# Mutating a nanobody against a Hyphomicrobiales Transfer Agent

The target was the Transfer Agent protein from Hyphomicrobiales.

Target sequence: MANKYRGEIDAKFDGRTYTLCLTLGALAELESAFEVDNLLDLTERFRQGSFRADDMIRILGAGLRGGGHCLSNDDVAEIRADGGITGIATCVSELLNATFASDEVIIPPQNAPESAPINQ

Starting nanobody, numbered sequentially along the chain: QVQLQESGGGLVQAGGSLRLSCAASGSSVSRYAMDWDRQAPGKQRELVATILMLGFLIYADSVKGRFTISRDNAKNTVYLQMNSLKPEDTAVYYCNAHRLSPGGDLERYWGQGTQVTVSS

Backbone model:
């Protein structure tokens, strides 16, 4: 697909701006870590349940490494973001949104991410 | 920027239910991660629930299984269904919207809050 977006976002942690990207390698890492056959299964799991802190660390870490930063998941676990846990969750959500919106044919789920409005 | 107004709070007996609404104007709720937070007297504000842009859900352990967050994009409104209420749920409940700016800073917008009081 000739998509010009790279699926990157910027996020500020500890007063510094990082570029995050779920590269193909990062996506493979996440499929393995979450034991899913594809990322559509992962998104459905998260829609049915809560994110855990460990889930967010894995996604954030994969995105940071995909953006070219040498941070382990242990390093990521120590990151401080504005807004605390919900600020981190927003970064993860933005990263996943940038990845899925740019990159795949999405079959509309019966349980859409919002309540199925068409107007924006 | 988005403006938020909560409603639906009140006095309820333990074991009862309430549904809070957070009506948004000025922008679509679909462009934000949407949180419900609460603050009891003398306590720090705490996260109750989050619905992310892709429909991913986060709940505090203390409310999981009893509270449900949802979003209706057609009505531009976020809800918190609170079942099996306990006196410990007594607090002012705040809706907030957040997203990343292009520079990676967290933008966050708060409602004014609605009081929930659960009597024994």
């Amino acid at each position: 697909m000739a998509n010009k977006y790279r699926g990157e976002i910027d996020a500020k942690f500890d007063g510094r701006t990082y570029t995050l990207c779920l590269t193909l390698g990062a996506l493979a890492e996440l499929e393995s870590a979450f034991e899913v056959d594809n990322l559509l299964d992962l998104t459905e799991r998260f829609r049915q349940g809560s994110f855990r802190a460990d889930d967010m660390i894995r996604i954030l870490g994969a995105g940071l490494r995909g953006g070219g930063h040498c941070l382990s998941n242990d390093d990521v676990a120590e990151i401080r973001a504005d807004g605390g846990i919900t600020g981190i969750a927003t970064c993860v959500s933005e990263l996943l949104n940038a990845t899925f919106a740019s990159d795949e044919v999405i079959i509309p789920p019966q349980n859409a991410p919002e309540s199925a409005p068409i107007n924006q | 920027q988005v403006q938020l107004q909560e409603s639906g709070g009140g006095l309820v007996q333990a074991g009862g239910s309430l549904r809070l609404s957070c009506a948004a104007s000025g922008s679509s709720v679909s462009r934000y991660a949407m949180d419900w937070d609460r603050q009891a007297p003398g306590k720090q504000r705490e996260l109750v629930a989050t619905i992310l842009m892709l429909g991913f859900l986060i709940y505090a352990d203390s409310v999981k299984g009893r509270f449900t967050i949802s979003r209706d994009n057609a009505k531009n409104t976020v809800y918190l269904q609170m079942n099996s209420l306990k006196p410990e749920d007594t607090a002012v409940y705040y809706c907030n919207a957040h997203r990343l700016s292009p520079g990676g800073d967290l933008e966050r917008y708060w409602g004014q809050g609605t009081q929930v009081t659960v009597s024994s």

All structures and binding changes here were predicted by computer, and none was checked by measurement.

## 1. L57I+G104N

Let's begin with a pair of mutations, L57I+G104N. Binder L57, in CDR2, had grazed target F46, R47 and G49 to F51, while G104, in CDR3, had shared a backbone hydrogen bond with target K12.

Predicted binding was far weaker, and no reliable pose emerged. Perhaps the loop needed glycine's flexibility, or the branched isoleucine fitted poorly. We could not separate the two.

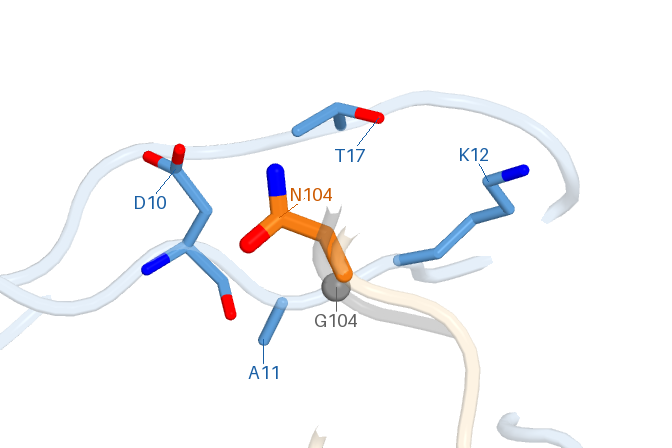
G104N laid onto the earlier pose near target D10, A11 and K12, with the old side chain in gray, the new in orange and target residues in blue. Throughout, dashed lines are the polar contacts of just the one model drawn; the text goes by what most predictions agree on, which may be fewer bonds.

## 2. F56Y

The next candidate carried F56Y in CDR2. The binder's phenylalanine had nestled against target T43, F46, R47, F51 and L96.

The predicted loss was large, and the complex became uncertain. Tyrosine adds just one hydroxyl, but this largely hydrophobic patch may have offered it neither room nor a partner.

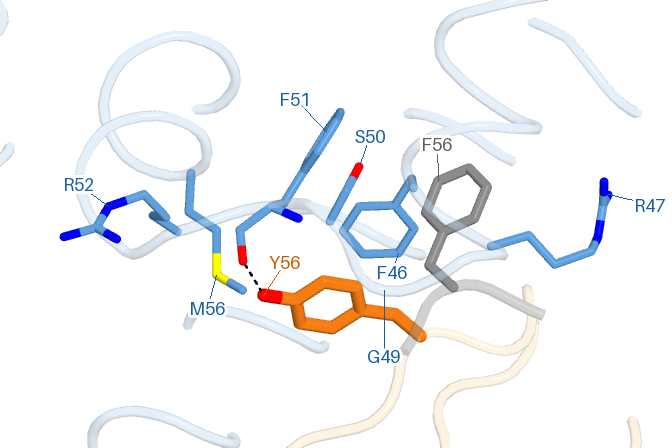
F56Y among target F46, R47, F51 and M56.

## 3. L57K

Now take L57K on its own. The binder's leucine had only brushed the target, at F46, R47, G49, S50 and F51.

This candidate was predicted to bind far more tightly and became the working design. The lysine itself only skimmed target G49 to F51. Elsewhere, binder M53, L100 and R108 picked up packing against target N97, T90 and T86, respectively, while binder L47, L52 and L106 lost contact with target T86, A89 and D82. A polar side chain may have suited this lightly engaged spot, though the contacts did not explain so large a gain.

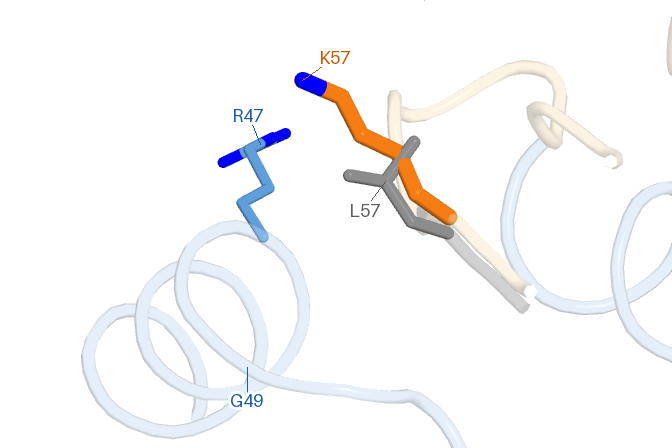
L57K beside target R47 and G49.

## 4. H98N

With K57 in place, we come to H98N in CDR3. The binder's histidine had rested on target T86 and hydrogen-bonded to T90.

The candidate underperformed badly in silico, with no dependable binding geometry. Asparagine can form hydrogen bonds too, but it is smaller and probably could not serve both threonines at once.

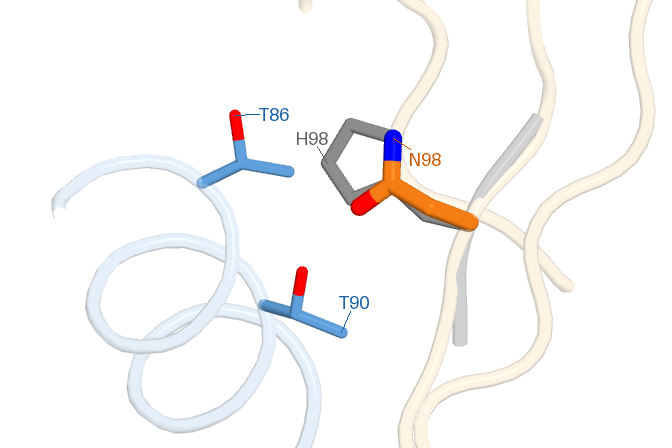
H98N laid onto the earlier pose, next to target T86 and T90.

## 5. L52V

L52V shortened a binder side chain in CDR2 that had leaned on target F51 and S93.

The mutation was predicted to be very damaging, and the nanobody could not be placed with confidence. Valine is just as nonpolar, so the likely problem was shape: it lacks leucine's reach and branches right beside the backbone.

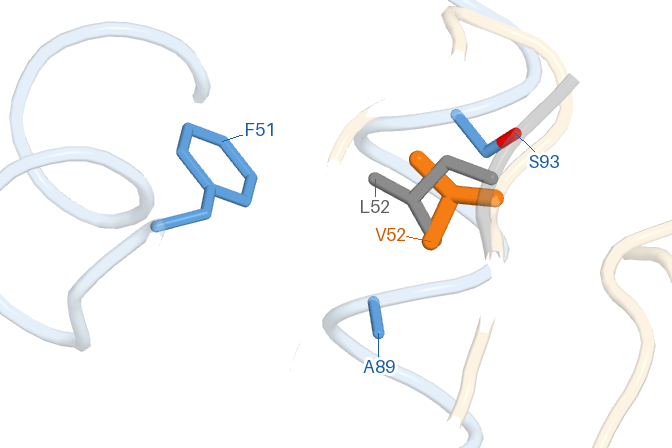
L52V laid onto the earlier pose, facing target F51, A89 and S93.

## 6. L100K

Back in CDR3, consider L100K. The binder's leucine had lain against target A11, T90, C91 and E94, with a backbone hydrogen bond to E94.

Predicted binding fell sharply, leaving no trustworthy pose. You might have expected lysine to pair with that glutamate. More likely, the site depended on leucine's particular nonpolar shape, which a flexible, charged chain could not supply.

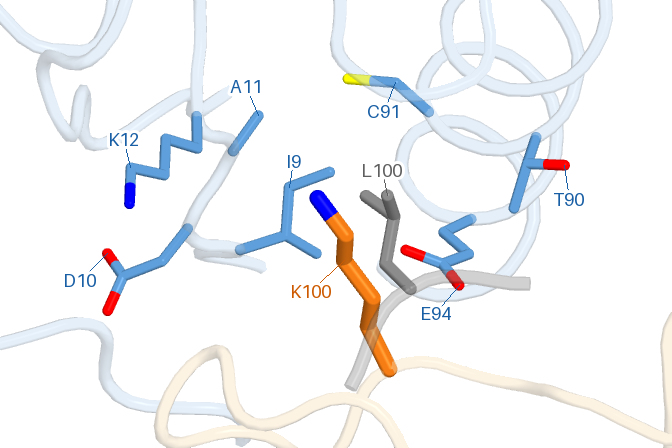
L100K near target A11, T90, C91 and E94.

## 7. M53T

The mutation here was M53T, in CDR2. The binder's methionine had stretched across target S93, E94 and N97, and its backbone had hydrogen-bonded to S93.

This candidate was predicted to bind much more weakly, and its placement was unresolved. Threonine was probably too short to cover that stretch of target helix.

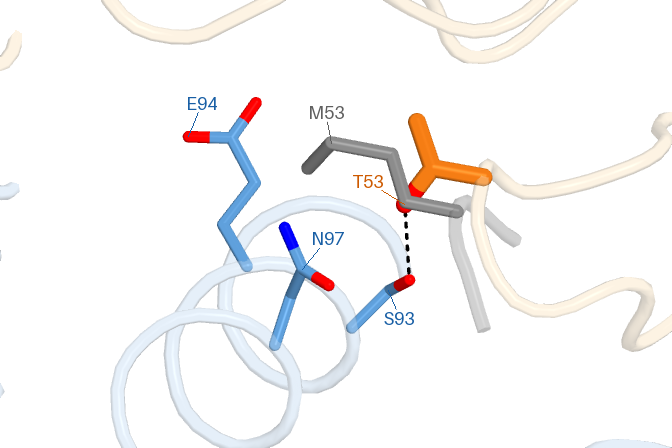
M53T alongside target S93, E94 and N97.

## 8. I58L

I58L moved a single methyl group in CDR2. The binder's isoleucine had packed against just one target residue, F51.

The result was a predicted gain, and the mutation joined K57 in the working design. Leucine kept F51 and also reached target R52 and M56, plausibly because its branch sits farther from the backbone. Binder D35 gained a hydrogen bond to target T86, and binder L52 recovered target A89. One possible cost was that binder K64 now lay near the likewise positive target R52.

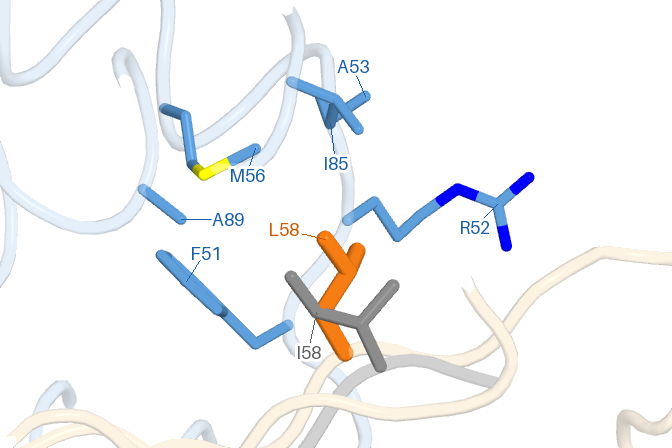
I58L with target F51, R52 and M56.

## 9. A33V

Over in CDR1, A33V enlarged a binder alanine that had made only glancing contact with target S93.

The mutation was predicted to be tolerated, with binding essentially unchanged, and it was not kept. Valine packed against target T90, but binder L52 lost its contact with target A89. One contact may simply have paid for the other.

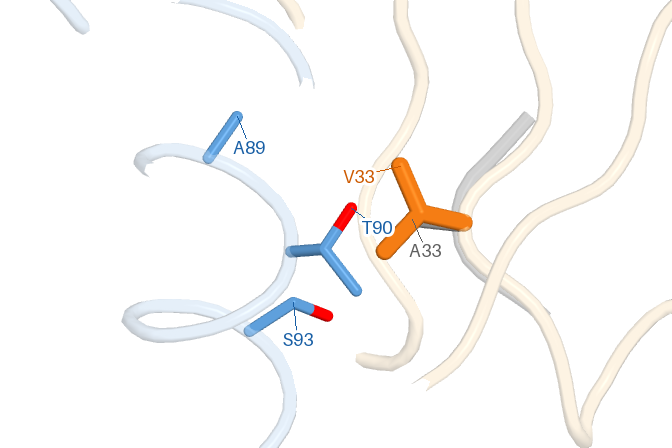
A33V facing target A89, T90 and S93.

## 10. H98N

H98N came up again, now with L58 present. In this working design, the binder's histidine had packed against both target T86 and T90 while hydrogen-bonding to T90.

Once more the predicted loss was large, and no convincing complex formed. The gain in CDR2 apparently could not make up for removing the ring from CDR3.

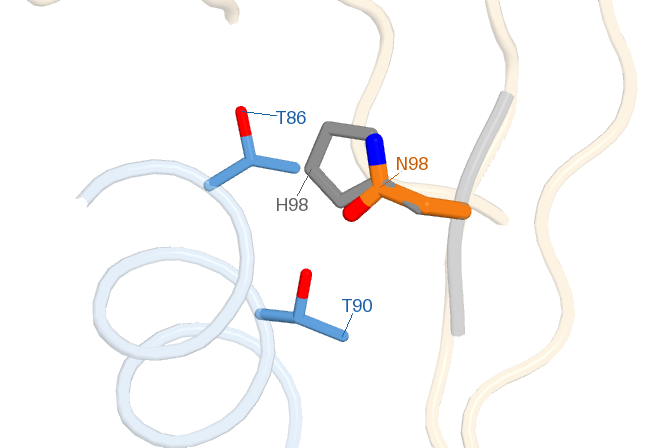
H98N laid onto the earlier pose, by target T86 and T90.

## 11. F56I+R99Y

F56I+R99Y touched two loops. Binder F56 had occupied the patch formed by target T43, F46, R47, F51 and L96, whereas binder R99 had only grazed target T90 and E94.

Predicted binding was far weaker, and the pose was uncertain. Since tyrosine had also fared poorly at 56, we might suspect that the patch needed phenylalanine's exact shape. R99Y was never tested alone, though, and could have contributed.

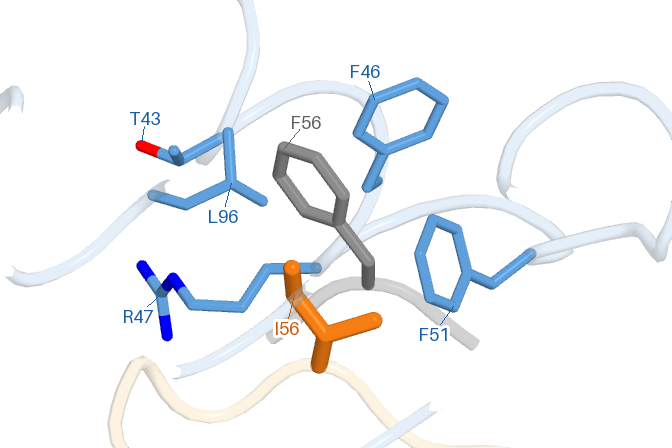
F56I amid target T43, F46, R47, F51 and L96.

## 12. L100I

L100I swapped one isomer for another. Recall that the binder's leucine had contacted target A11, T90, C91 and E94.

The candidate underperformed by a wide margin in silico. This time we had a pose to inspect: isoleucine kept the packing on T90 and E94 and the backbone hydrogen bond to E94, but lost A11 and C91. That suggested hydrophobicity was not enough, and that leucine's forked tip was needed to reach those two residues.

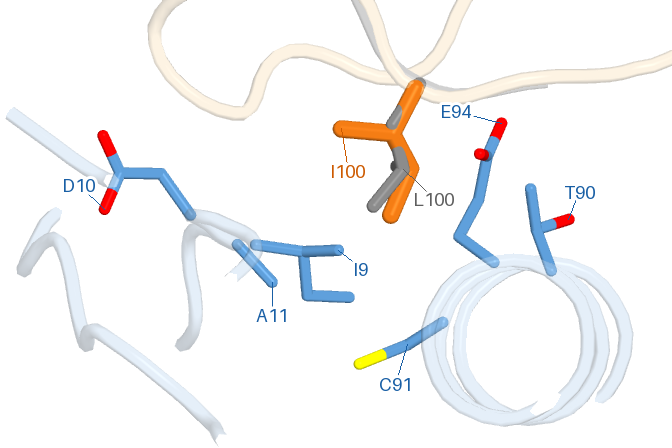
L100I near target A11, T90, C91 and E94.

## 13. L52Q

L52Q put an amide where the binder's leucine had packed against target F51, A89 and S93.

Predicted binding was much weaker. Glutamine kept A89 and hydrogen-bonded to target T90 and S93, but it lost F51, and the nanobody shifted. Binder T50 and F56 gained packing on target T86 and A89, respectively. Meanwhile, binder M53 and L54 lost their backbone hydrogen bonds to target S93 and R47, and L54 left target F100. The new polar contacts seem to have cost the loop its original fit.

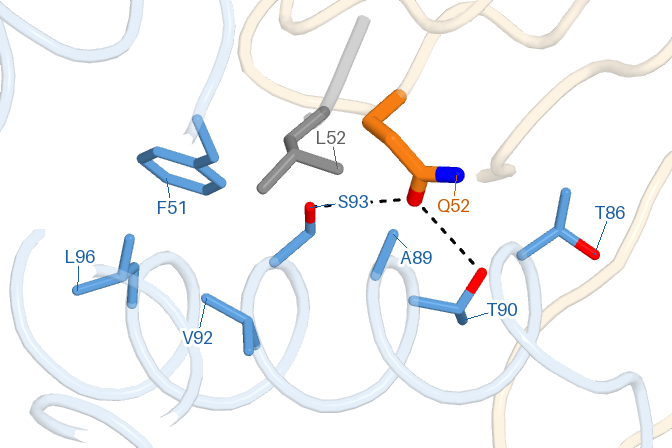
L52Q with target F51, A89, T90 and S93.

## 14. L54F

Two residues along, we have L54F. The binder's leucine had sat against target L96, N97 and F100, with its backbone hydrogen-bonded to target R47.

A large predicted loss followed, without a credible pose. An aromatic neighbor for target F100 might sound attractive, but the rigid ring was probably too bulky for the space.

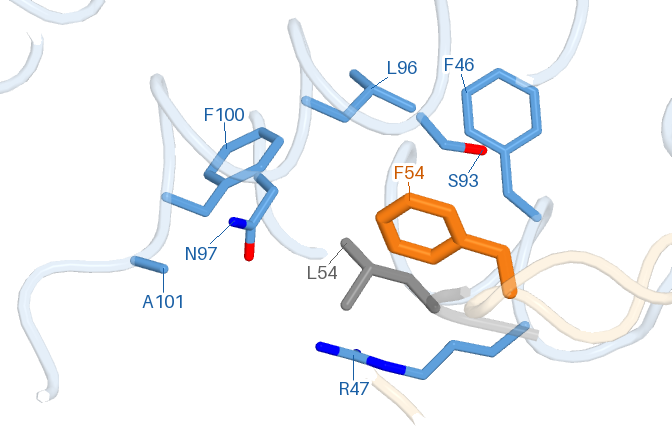
L54F near target R47, L96, N97 and F100.

## 15. L100P

L100P replaced the binder leucine that had packed on target A11, T90, C91 and E94 and made a backbone hydrogen bond to E94.

It was predicted to be severely damaging, and no clear binding mode remained. Proline lacks leucine's reach, restricts the loop and has no backbone NH to donate. Any of these could have mattered.

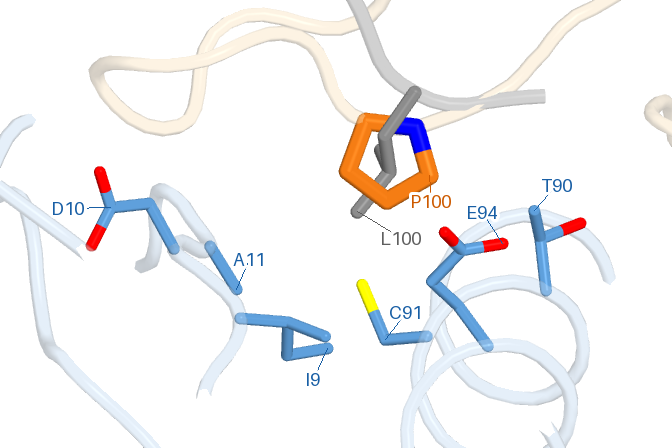
L100P by target A11, T90, C91 and E94.

## 16. P102K

P102K changed a binder proline in CDR3 that had scarcely touched target D10.

The candidate was predicted to bind far more weakly, with no well-defined pose. So slight a contact did not explain that. Proline may instead have been holding the loop in shape for its neighbors.

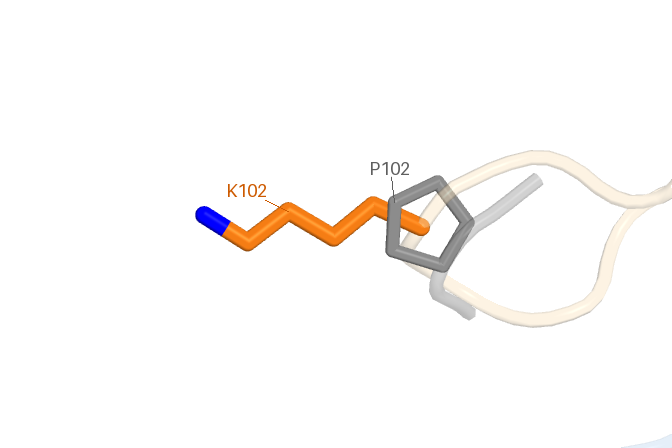
P102K laid onto the earlier pose, with no target residue close enough to be drawn.

## 17. H98L

H98L put a nonpolar side chain in place of the binder histidine that had packed on target T86 and T90 and hydrogen-bonded to T90.

Predicted binding dropped steeply, and the complex could not be modelled reliably. Asparagine had offered polarity, and leucine offered packing. The site seemed to need both, as histidine's ring provided.

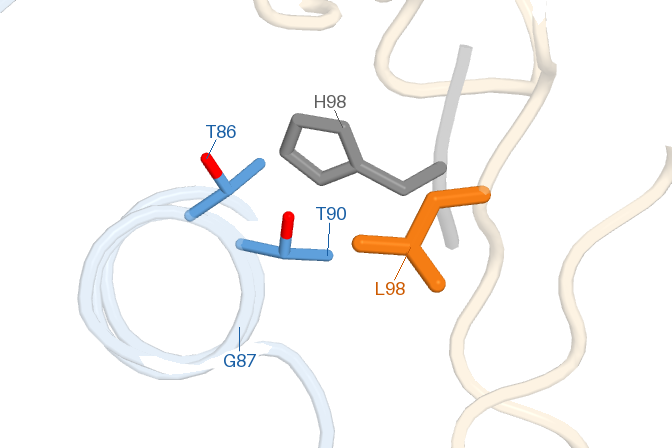
H98L opposite target T86, G87 and T90.

## 18. R108D

R108D reversed a charge near the end of CDR3, where the binder's arginine had rested against target T86.

Here the candidate underperformed heavily in silico and yielded no secure pose. A short, negative side chain may have been unwelcome near this part of the target, which includes D82, though that was only an inference.

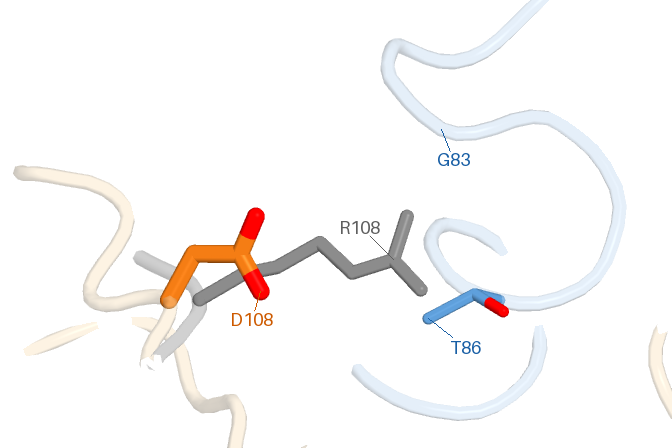
R108D laid onto the earlier pose, near target G83 and T86.

## 19. G26L+R108I

G26L+R108I introduced two hydrophobic residues. Binder G26, in CDR1, had made no consistent contact with the target, and binder R108 had packed against target T86.

The pair was predicted to be advantageous and entered the working design. L26 still made no lasting contact, and I108 only brushed T86, so the contacts did not account for the gain, and neither mutation could be credited alone. Still, arginine appeared dispensable at 108, suggesting that the earlier loss had more to do with aspartate itself.

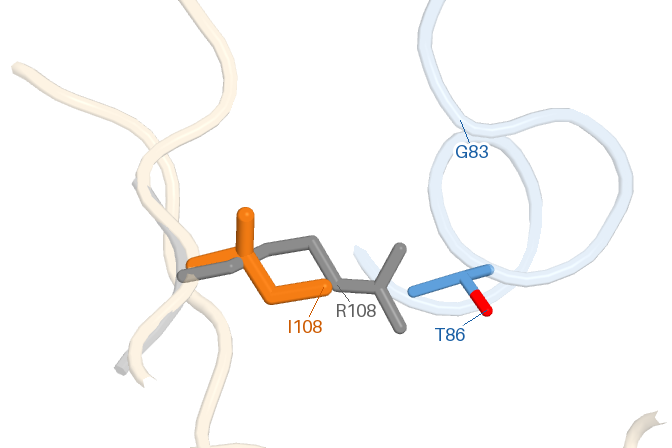
R108I beside target G83 and T86.

## The resulting design and what the target wants

The best design overall carried G26L+L57K+I58L+R108I. It was predicted to bind far more tightly than the starting nanobody, with a confidently modelled interface.

Final sequence: QVQLQESGGGLVQAGGSLRLSCAASLSSVSRYAMDWDRQAPGKQRELVATILMLGFKLYADSVKGRFTISRDNAKNTVYLQMNSLKPEDTAVYYCNAHRLSPGGDLEIYWGQGTQVTVSS

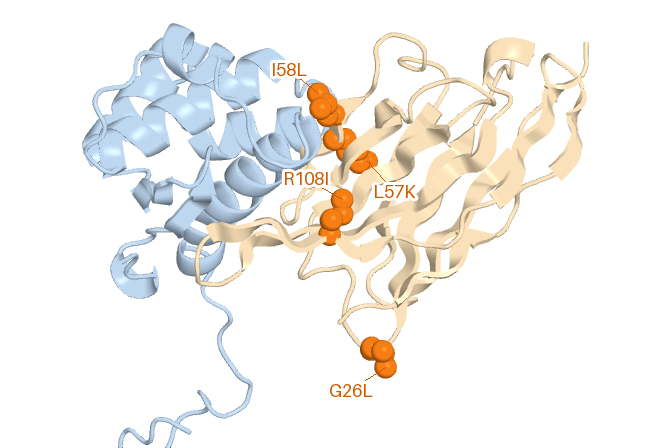
The whole final complex, with the target in pale blue, the binder in pale orange and side chains that differ from the start as orange spheres.

So what did the predictions favor? In CDR2, they favored closely fitted nonpolar side chains: binder L52 on target F51, A89 and S93; M53 along target S93, E94 and N97; L54 against target L96, N97 and F100; and F56 in the patch around target F46 and F51. Backbone hydrogen bonds from binder M53, L54 and K57 to target S93, R47 and F46, respectively, secured the modelled loop. Lysine was preferred at 57, and leucine at 58 extended the packing around target F51.

In CDR3, they favored histidine at 98, for both packing and hydrogen bonding at target T86 and T90, and leucine at 100, to reach target A11 and C91. Binder P102 was worth keeping, possibly for loop shape. The final model also retained the backbone bond from binder G104 and the salt bridge from D105, both to target K12.

The predictions argued against shortening, enlarging or adding polarity to the well-packed nonpolar residues, and against aspartate at 108. Even swaps as mild as F56Y and L100I brought large predicted losses. The predicted gains came from candidates that changed lightly engaged positions and left the closely fitted core alone.